# Mutations in a minibinder against a staphylococcal Rho N-terminal domain protein

Target sequence: MTLYKVEVQFLDGQDDNHLYKIGDIYPRVGIKPTQKRIEELSSDNNRRNVVAISKLDLNKLKLSELRELAEQRGIDDVSTRKKVDLIEALEGAK

Starting binder sequence: SNPLDEFKAFIEADVDEMRRYGREYLDEYRASGELSPEEIAQAERDIEAAIKAAEKNERDRAQ

Here is the predicted structure of the unmutated complex.
């Protein structure tokens, strides 16, 4: 599953009014947004005229950032995994 | 389409903006006559419940 970085704060009416803050990861664990919703949030063609999320390129993250992200998303043994293993787990996590 | 479903497409920045959007949204439906008074009243209750949930989420993340 592709992960996104939150670029502006928003309340998500399609995720039980969850508050996403700048720097959060979209979607939060357990949410599977539609492609339509992703396109709405990732372009400025929306009701706020703002790009709210942008694709997170996991390959550009430092190992420490990948470990922090993986831990937040419930991945085990983050301190012992190599970068490629963390990326694989993050892309496969729900 | 269902008024609550359309309202839930919102991406407002905070609860204050969500309340403003909710008022404008309902006023548009009141003016159009597309919904019965009962449907408007139900939409009001549903939107207020959503706003209360958003207020809780804001408080929970304000720490």
């Amino acid at each position: 599953m592709t992960l996104y970085k939150v670029e502006v704060q928003f309340l998500d009416g399609q995720d039980d009014n969850h508050l996403y803050k700048i720097g959060d990861i979209y979607p939060r664990v357990g949410i599977k947004p539609t492609q339509k919703r992703i396109e709405e949030l990732s372009s400025d063609n929306n009701r706020r005229n703002v790009v709210a999320i942008s694709k997170l390129d996991l390959n550009k993250l430092k190992l420490s950032e990948l470990r922090e992200l993986a831990e937040q998303r419930g991945i085990d043994d983050v301190s012992t995994r190599k970068k490629v293993d963390l990326i694989e787990a993050l892309e496969g996590a729900k | 389409s269902n008024p609550l479903d359309e309202f839930k497409a919102f991406i407002e920045a905070d609860v204050d903006e969500m309340r403003r959007y909710g008022r404008e949204y309902l006023d548009e439906y009141r003016a159009s006559g597309e919904l019965s008074p009962e449907e408007i009243a139900q939409a009001e209750r549903d939107i207020e419940a959503a706003i209360k949930a958003a207020e809780k989420n804001e408080r929970d993340r304000a720490q």

The target was a Rho termination factor N-terminal domain-containing protein from Staphylococcus, possibly a single domain of it. The site comprised strands and loops running from Gln9 to Asp24, together with a helix and loop bearing Arg37, Leu41, Asn46, Arg47 and Arg48. All structures and binding outcomes described here were predicted by computation, and none came from an assay.

The 63-residue starting binder laid the loop after its first helix across this site. There, binder Ile11 packed against target Phe10, Leu41, Asn46 and Arg48, while binder Glu12 formed a backbone hydrogen bond with target Leu11 and a salt bridge with target Arg47. The binder's second helix touched target Leu11 and Arg47, and its third ran past target Asn17 to Asp24. Each round mutated the running best, initially this design, and was compared with it.

## Round 1: A9E + I11V

The interface after A9E + I11V was predicted to be less stable. Binder Ala9, at the end of helix 1, had hydrogen-bonded through its backbone to target Arg37, and binder Ile11 had rested on the hydrophobic target residues Phe10 and Leu41. Valine is one carbon smaller and may have filled that space less well, but the variant could not be placed reliably enough to tell.

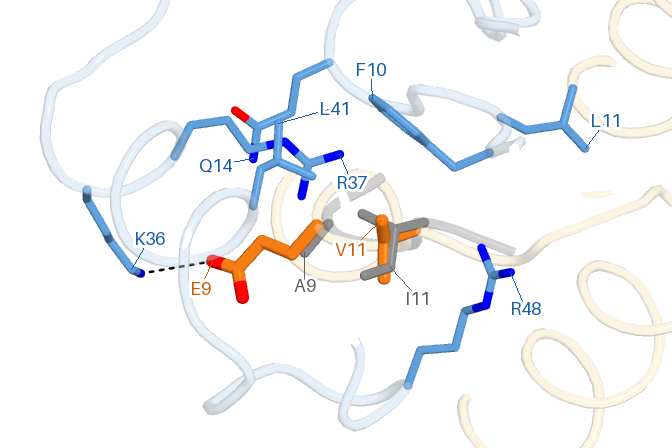
A9E and I11V, with old side chains in gray, new ones in orange and target residues, including Phe10, Arg37 and Leu41, in blue. Here and below, any dashes link polar atoms that lie close in one sampled model; the discussion ignores those that don't recur across predictions.

## Round 2: A9Q + N57Q

With A9Q + N57Q in the binder, the complex was expected to be far less stable. Binder Asn57, in helix 3, had hydrogen-bonded to the backbone of target Asp16 and Asn17. Glutamine carries the same amide one methylene farther out, which could spoil that geometry. No dependable pose showed whether these bonds, or that of binder residue 9 to target Arg37, survived.

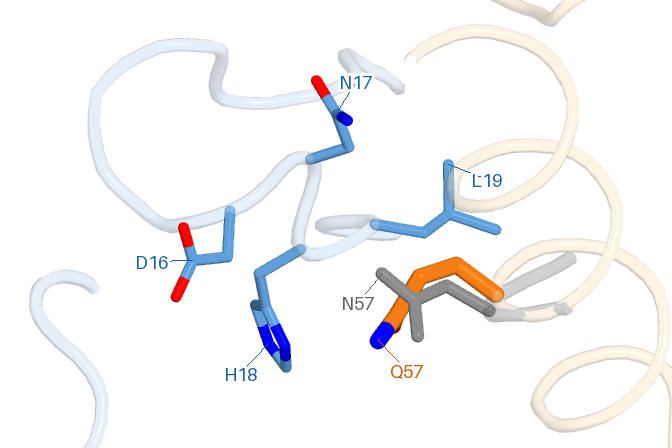
N57Q beside target Asp16, Asn17, His18 and Leu19.

## Round 3: K8L + F10V

K8L + F10V impaired predicted binding. Binder Lys8, in helix 1, had packed against target Gly13 and shared a backbone hydrogen bond with target Gln14, whereas leucine only grazed them. In the binder loop, Val10 gave up phenylalanine's packing on target Leu11 and Gly13, instead bonding to the Gly13 backbone and leaning on target Arg47. Binder Ala54 also reached target Asn17, but the new contacts apparently did not repay the losses.

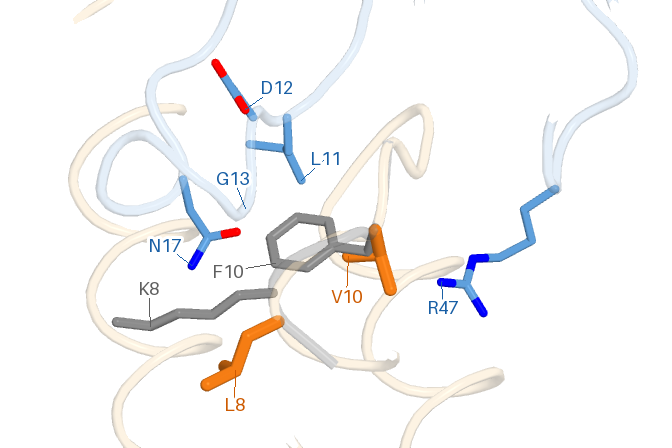
K8L and F10V with target Leu11, Gly13 and Arg47.

## Round 4: F10I + A13V

The modelled interface after F10I + A13V was much less stable. The backbones of binder Phe10 and Ala13 had hydrogen-bonded to target Arg37 and Gln9, respectively. Both replacements branch close to the backbone and might have distorted the loop, although the variant's position on the target was too uncertain to confirm this.

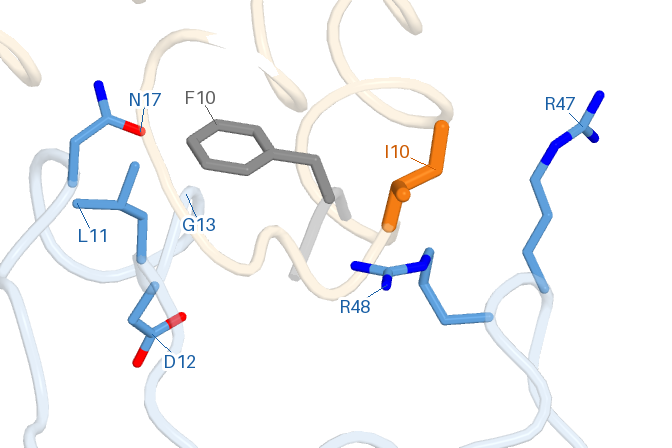
F10I near target Leu11, Gly13, Arg47 and Arg48.

## Round 5: Y21W + N57Q

Once the binder acquired Y21W + N57Q, the computed complex was far less stable. Binder Tyr21, in helix 2, had lain against target Arg47, where a larger indole might fit poorly. No reliable pose emerged. This second large loss with N57Q suggested that the short reach of binder Asn57 to the target backbone mattered, though the mutation was not tested alone.

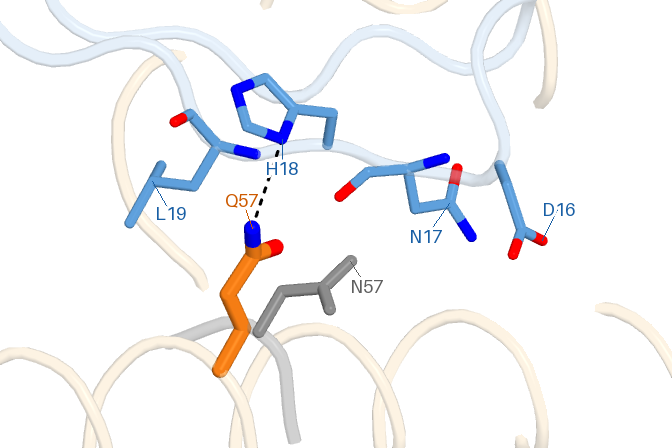
N57Q and the target segment from Asp16 to Leu19.

## Round 6: A54L + R61Q

A54L + R61Q was predicted to impair binding severely. In helix 3, binder Ala54 had sat against target Leu11, while binder Arg61 had packed and hydrogen-bonded with target Leu19 and Lys21 and formed a salt bridge with target Asp24. Neutral glutamine cannot make that bridge, and leucine may have crowded the helix. The new contacts could not be determined.

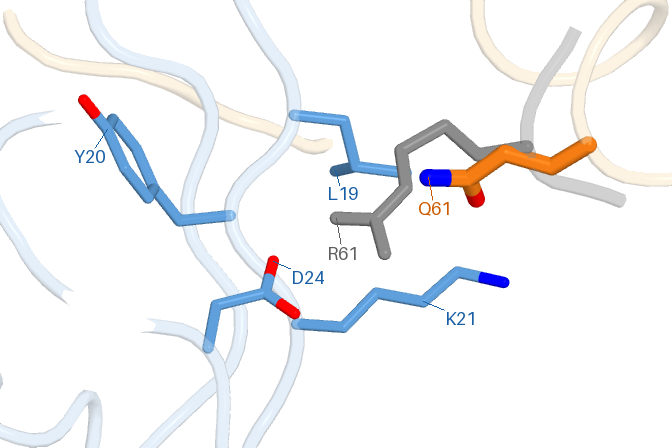
R61Q, overlaid on the earlier design's pose, with target Leu19, Tyr20, Lys21 and Asp24.

## Round 7: A43L + A53Q

The interface after A43L + A53Q was predicted to be far more stable, and this variant became the running best. Both mutations lay in helix 3. Binder Ala53 had only brushed target Asn17, whereas the longer, polar Gln53 packed against target Asp16. Binder Ala54 also gained contact with target Asn17.

Binder residue 43 had no consistent target contact in either form, so any contribution was presumably indirect, perhaps through helix packing. Meanwhile, binder Phe10 left target Leu11, binder Ile11 left target Asn46, and binder Arg61 lost its backbone bond to target Lys21. The contacts alone did not explain so large a gain.

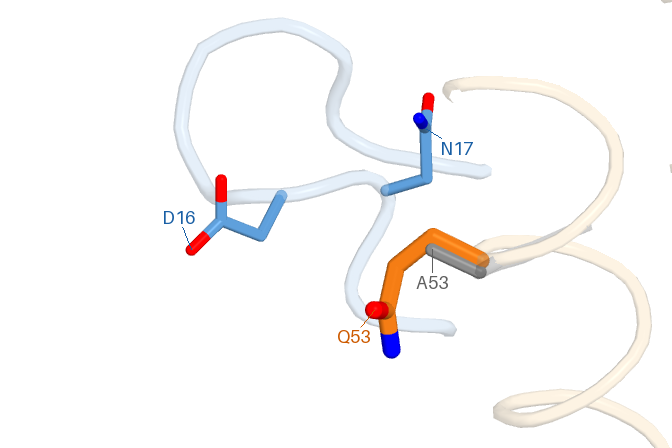
A53Q beside target Asp16 and Asn17.

## Round 8: K8L + I11P

With K8L + I11P added, the complex was expected to be less stable. Binder Leu8 exchanged a backbone bond with target Gln14 for packing on target Gly13. Binder Pro11 still touched target Phe10 and Leu41 and hydrogen-bonded to target Arg48, but no longer packed against that arginine. Binder Met18 also lost target Leu11, so reduced packing was a plausible cause.

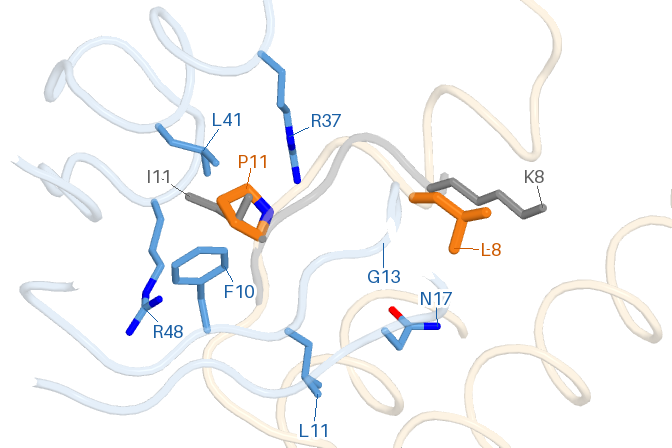
K8L and I11P with target Phe10, Gly13, Leu41 and Arg48.

## Round 9: K8L + E12F

K8L + E12F made little difference to predicted binding and was not carried forward. Binder Leu8 again traded target Gln14 for Gly13. In the loop, binder Phe12 lost the salt bridge to target Arg47 but kept the backbone bond to target Leu11 and now packed on that leucine, which binder Met18 ceased to touch. Binder Ile11 regained target Asn46. The new packing may have offset the losses.

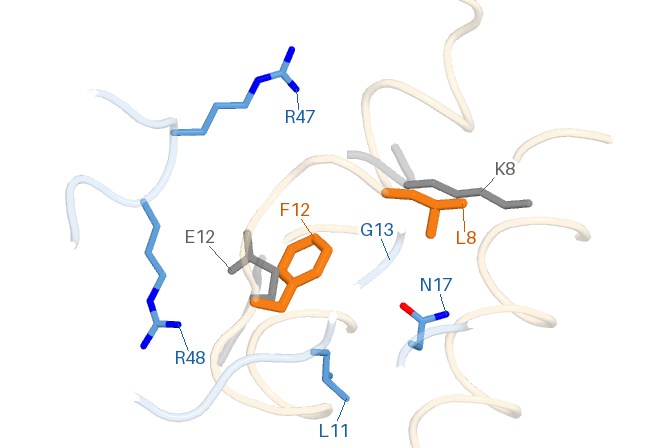
K8L and E12F with target Leu11, Gly13 and Arg47.

## Round 10: I11W + A54H

The computed interface after I11W + A54H was much less stable. Binder Ile11 had nestled among target Phe10, Leu41 and Arg48, and binder Ala54 against target Leu11 and Asn17. Either new ring may have been too bulky for its site, but the variant had no trustworthy placement from which to judge.

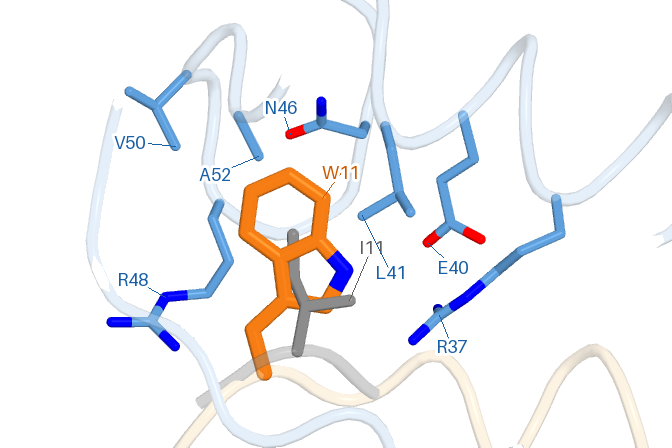
I11W among target Arg37, Leu41, Asn46 and Arg48.

## Round 11: E12F + A54Y

A binder carrying E12F + A54Y was predicted to form a far less stable complex. Its pose was unresolved. E12F removed the charge that paired with target Arg47, but had been tolerated in round 9. The likelier cause was therefore tyrosine at binder position 54, where a methyl group had fitted against target Leu11 and Asn17.

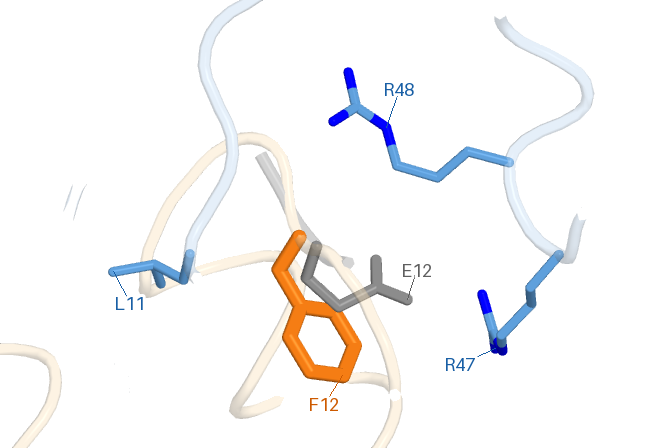
E12F, superimposed on the earlier design's pose, with target Leu11, Arg47 and Arg48.

## Round 12: F10E + A50M

F10E + A50M improved predicted binding, and both mutations joined the running best. Binder Phe10 had contributed only a backbone bond to target Arg37. Glu10 instead packed against target Arg47 and hydrogen-bonded to its backbone, placing an acid by an arginine-rich loop. In helix 3, binder Met50 kept alanine's backbone bond to target Asn17 and added packing against it.

Binder Ile11 recovered target Asn46 but lost target Leu41 and its bond to Arg48. Binder Arg61 regained its backbone bond to target Lys21, while binder Lys8 lost its bond to target Gln14. Neither mutation could be credited separately.

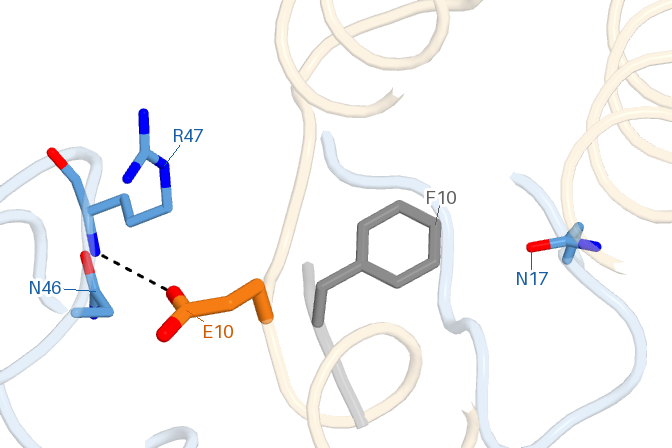
F10E with target Asn17, Asn46 and Arg47.

## Round 13: A9Q + E10G

The modelled interface after A9Q + E10G was about as stable as before, and the running best was unchanged. Binder Gln9 kept the backbone bond to target Arg37. Binder Gly10 lost target Arg47 but made backbone bonds to target Gly13 and Arg37.

Further backbone bonds linked binder Glu6 and Phe7 to target Arg47, and binder Lys8 to target Gln14. These may have compensated for the lost salt bridge between binder Glu24 and target Arg47, and for the lost packing of binder Lys8 and Met50.

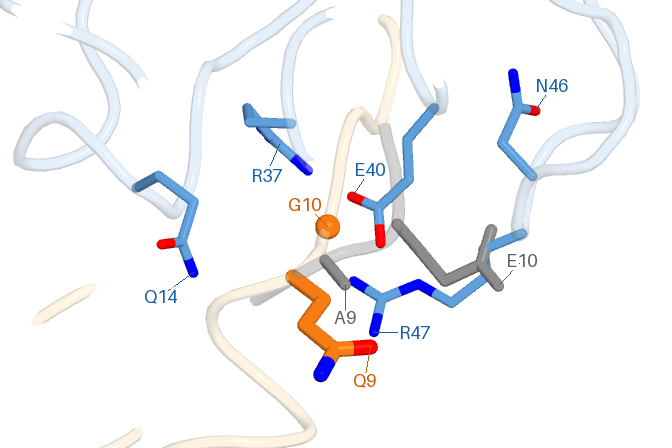
A9Q and E10G with target Gln14, Arg37 and Arg47.

## Round 14: M18Y + A54H

With M18Y + A54H, the complex was expected to be far less stable. Binder Met18, in helix 2, and binder Ala54 had both packed on target Leu11. Rigid rings with polar groups may have overcrowded this hydrophobic spot, consistent with the other enlargements of Ala54, although no clear binding mode emerged.

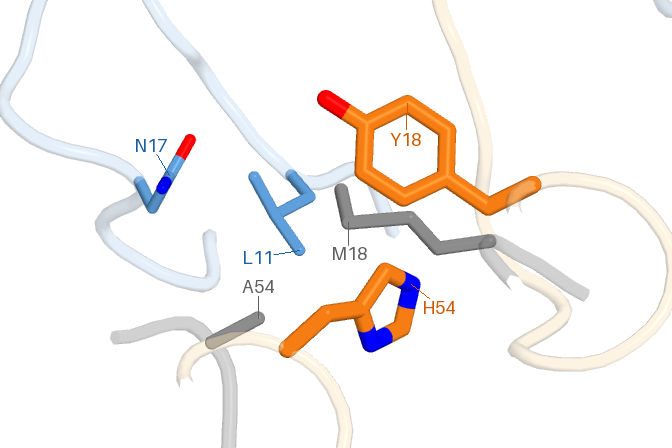
M18Y and A54H beside target Leu11 and Asn17.

## Round 15: L4A + K8L

L4A + K8L greatly impaired predicted binding. Binder Lys8 had rested on target Gly13, but binder Leu4, also in helix 1, had made no lasting target contact. The variant could not be positioned with confidence, and the contacts left the size of the loss unexplained. Because earlier K8L variants had suffered less, shortening Leu4 may have weakened the binder's own fold.

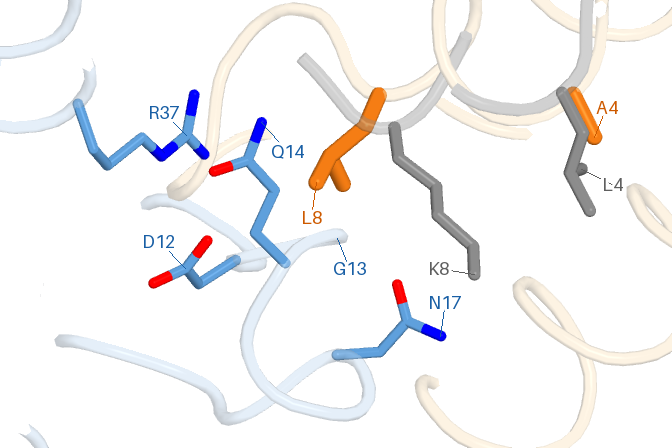
L4A and K8L, laid over the earlier design's pose, with target Asp12, Gly13 and Gln14.

## Round 16: K8M + I11V

The interface after K8M + I11V was predicted to be much less stable. Binder Lys8 had touched target Gly13, and binder Ile11 had packed against target Phe10 and Asn46. The new contacts were uncertain. As in round 1, valine may have been too short, though removing the lysine could also have contributed.

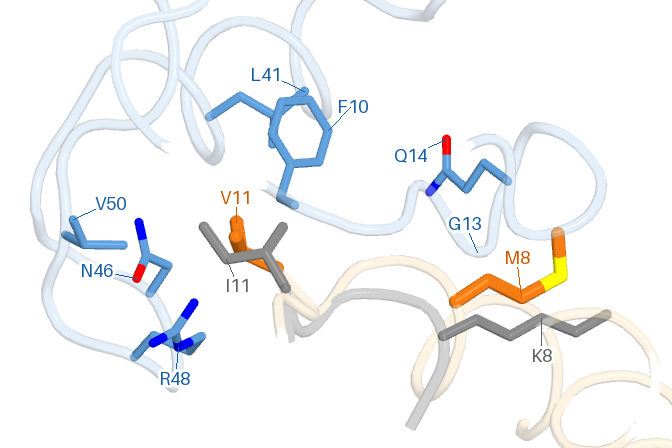
K8M and I11V with target Phe10, Gly13, Leu41 and Asn46.

## The best design and what the predictions favored

The round 12 variant, carrying F10E + A43L + A50M + A53Q, ranked highest, with a confidently modelled interface and far better predicted binding than the start.

Final binder sequence: SNPLDEFKAEIEADVDEMRRYGREYLDEYRASGELSPEEIAQLERDIEAMIKQAEKNERDRAQ

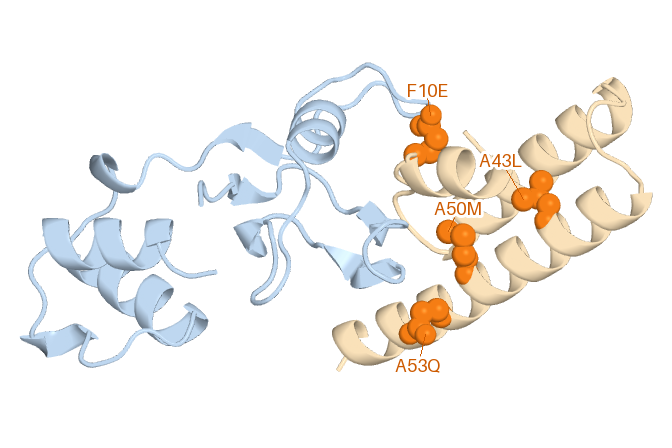
The whole final complex, with the target in pale blue, the binder in pale orange and side chains that differ from the start as orange spheres.

Since mutations came in pairs, preferences at single positions remained inferences. The predictions favored a binder loop whose backbone bonded to target Gln9 and Leu11, with isoleucine at position 11 against target Phe10. Binder Glu10, Tyr21 and Glu24 surrounded target Arg47 with acidic and aromatic groups, although variants with glycine at 10 or phenylalanine at 12 held level. Flexible, hydrophobic binder Met18 covered target Leu11.

Along binder helix 3, the predictions favored a small Ala54 against target Leu11 and Asn17, a short Asn57 amide for the target backbone, and a positive Arg61 for target Asp24. Longer side chains were accommodated at binder positions 43, 50 and 53, though of these only Met50 steadily touched the target in the final model. The predictions disfavored variants that enlarged binder Ala54, lengthened Asn57, replaced Ile11 or put a β-branched residue at position 10 and, on thinner evidence, those that shortened Leu4 or neutralized Arg61.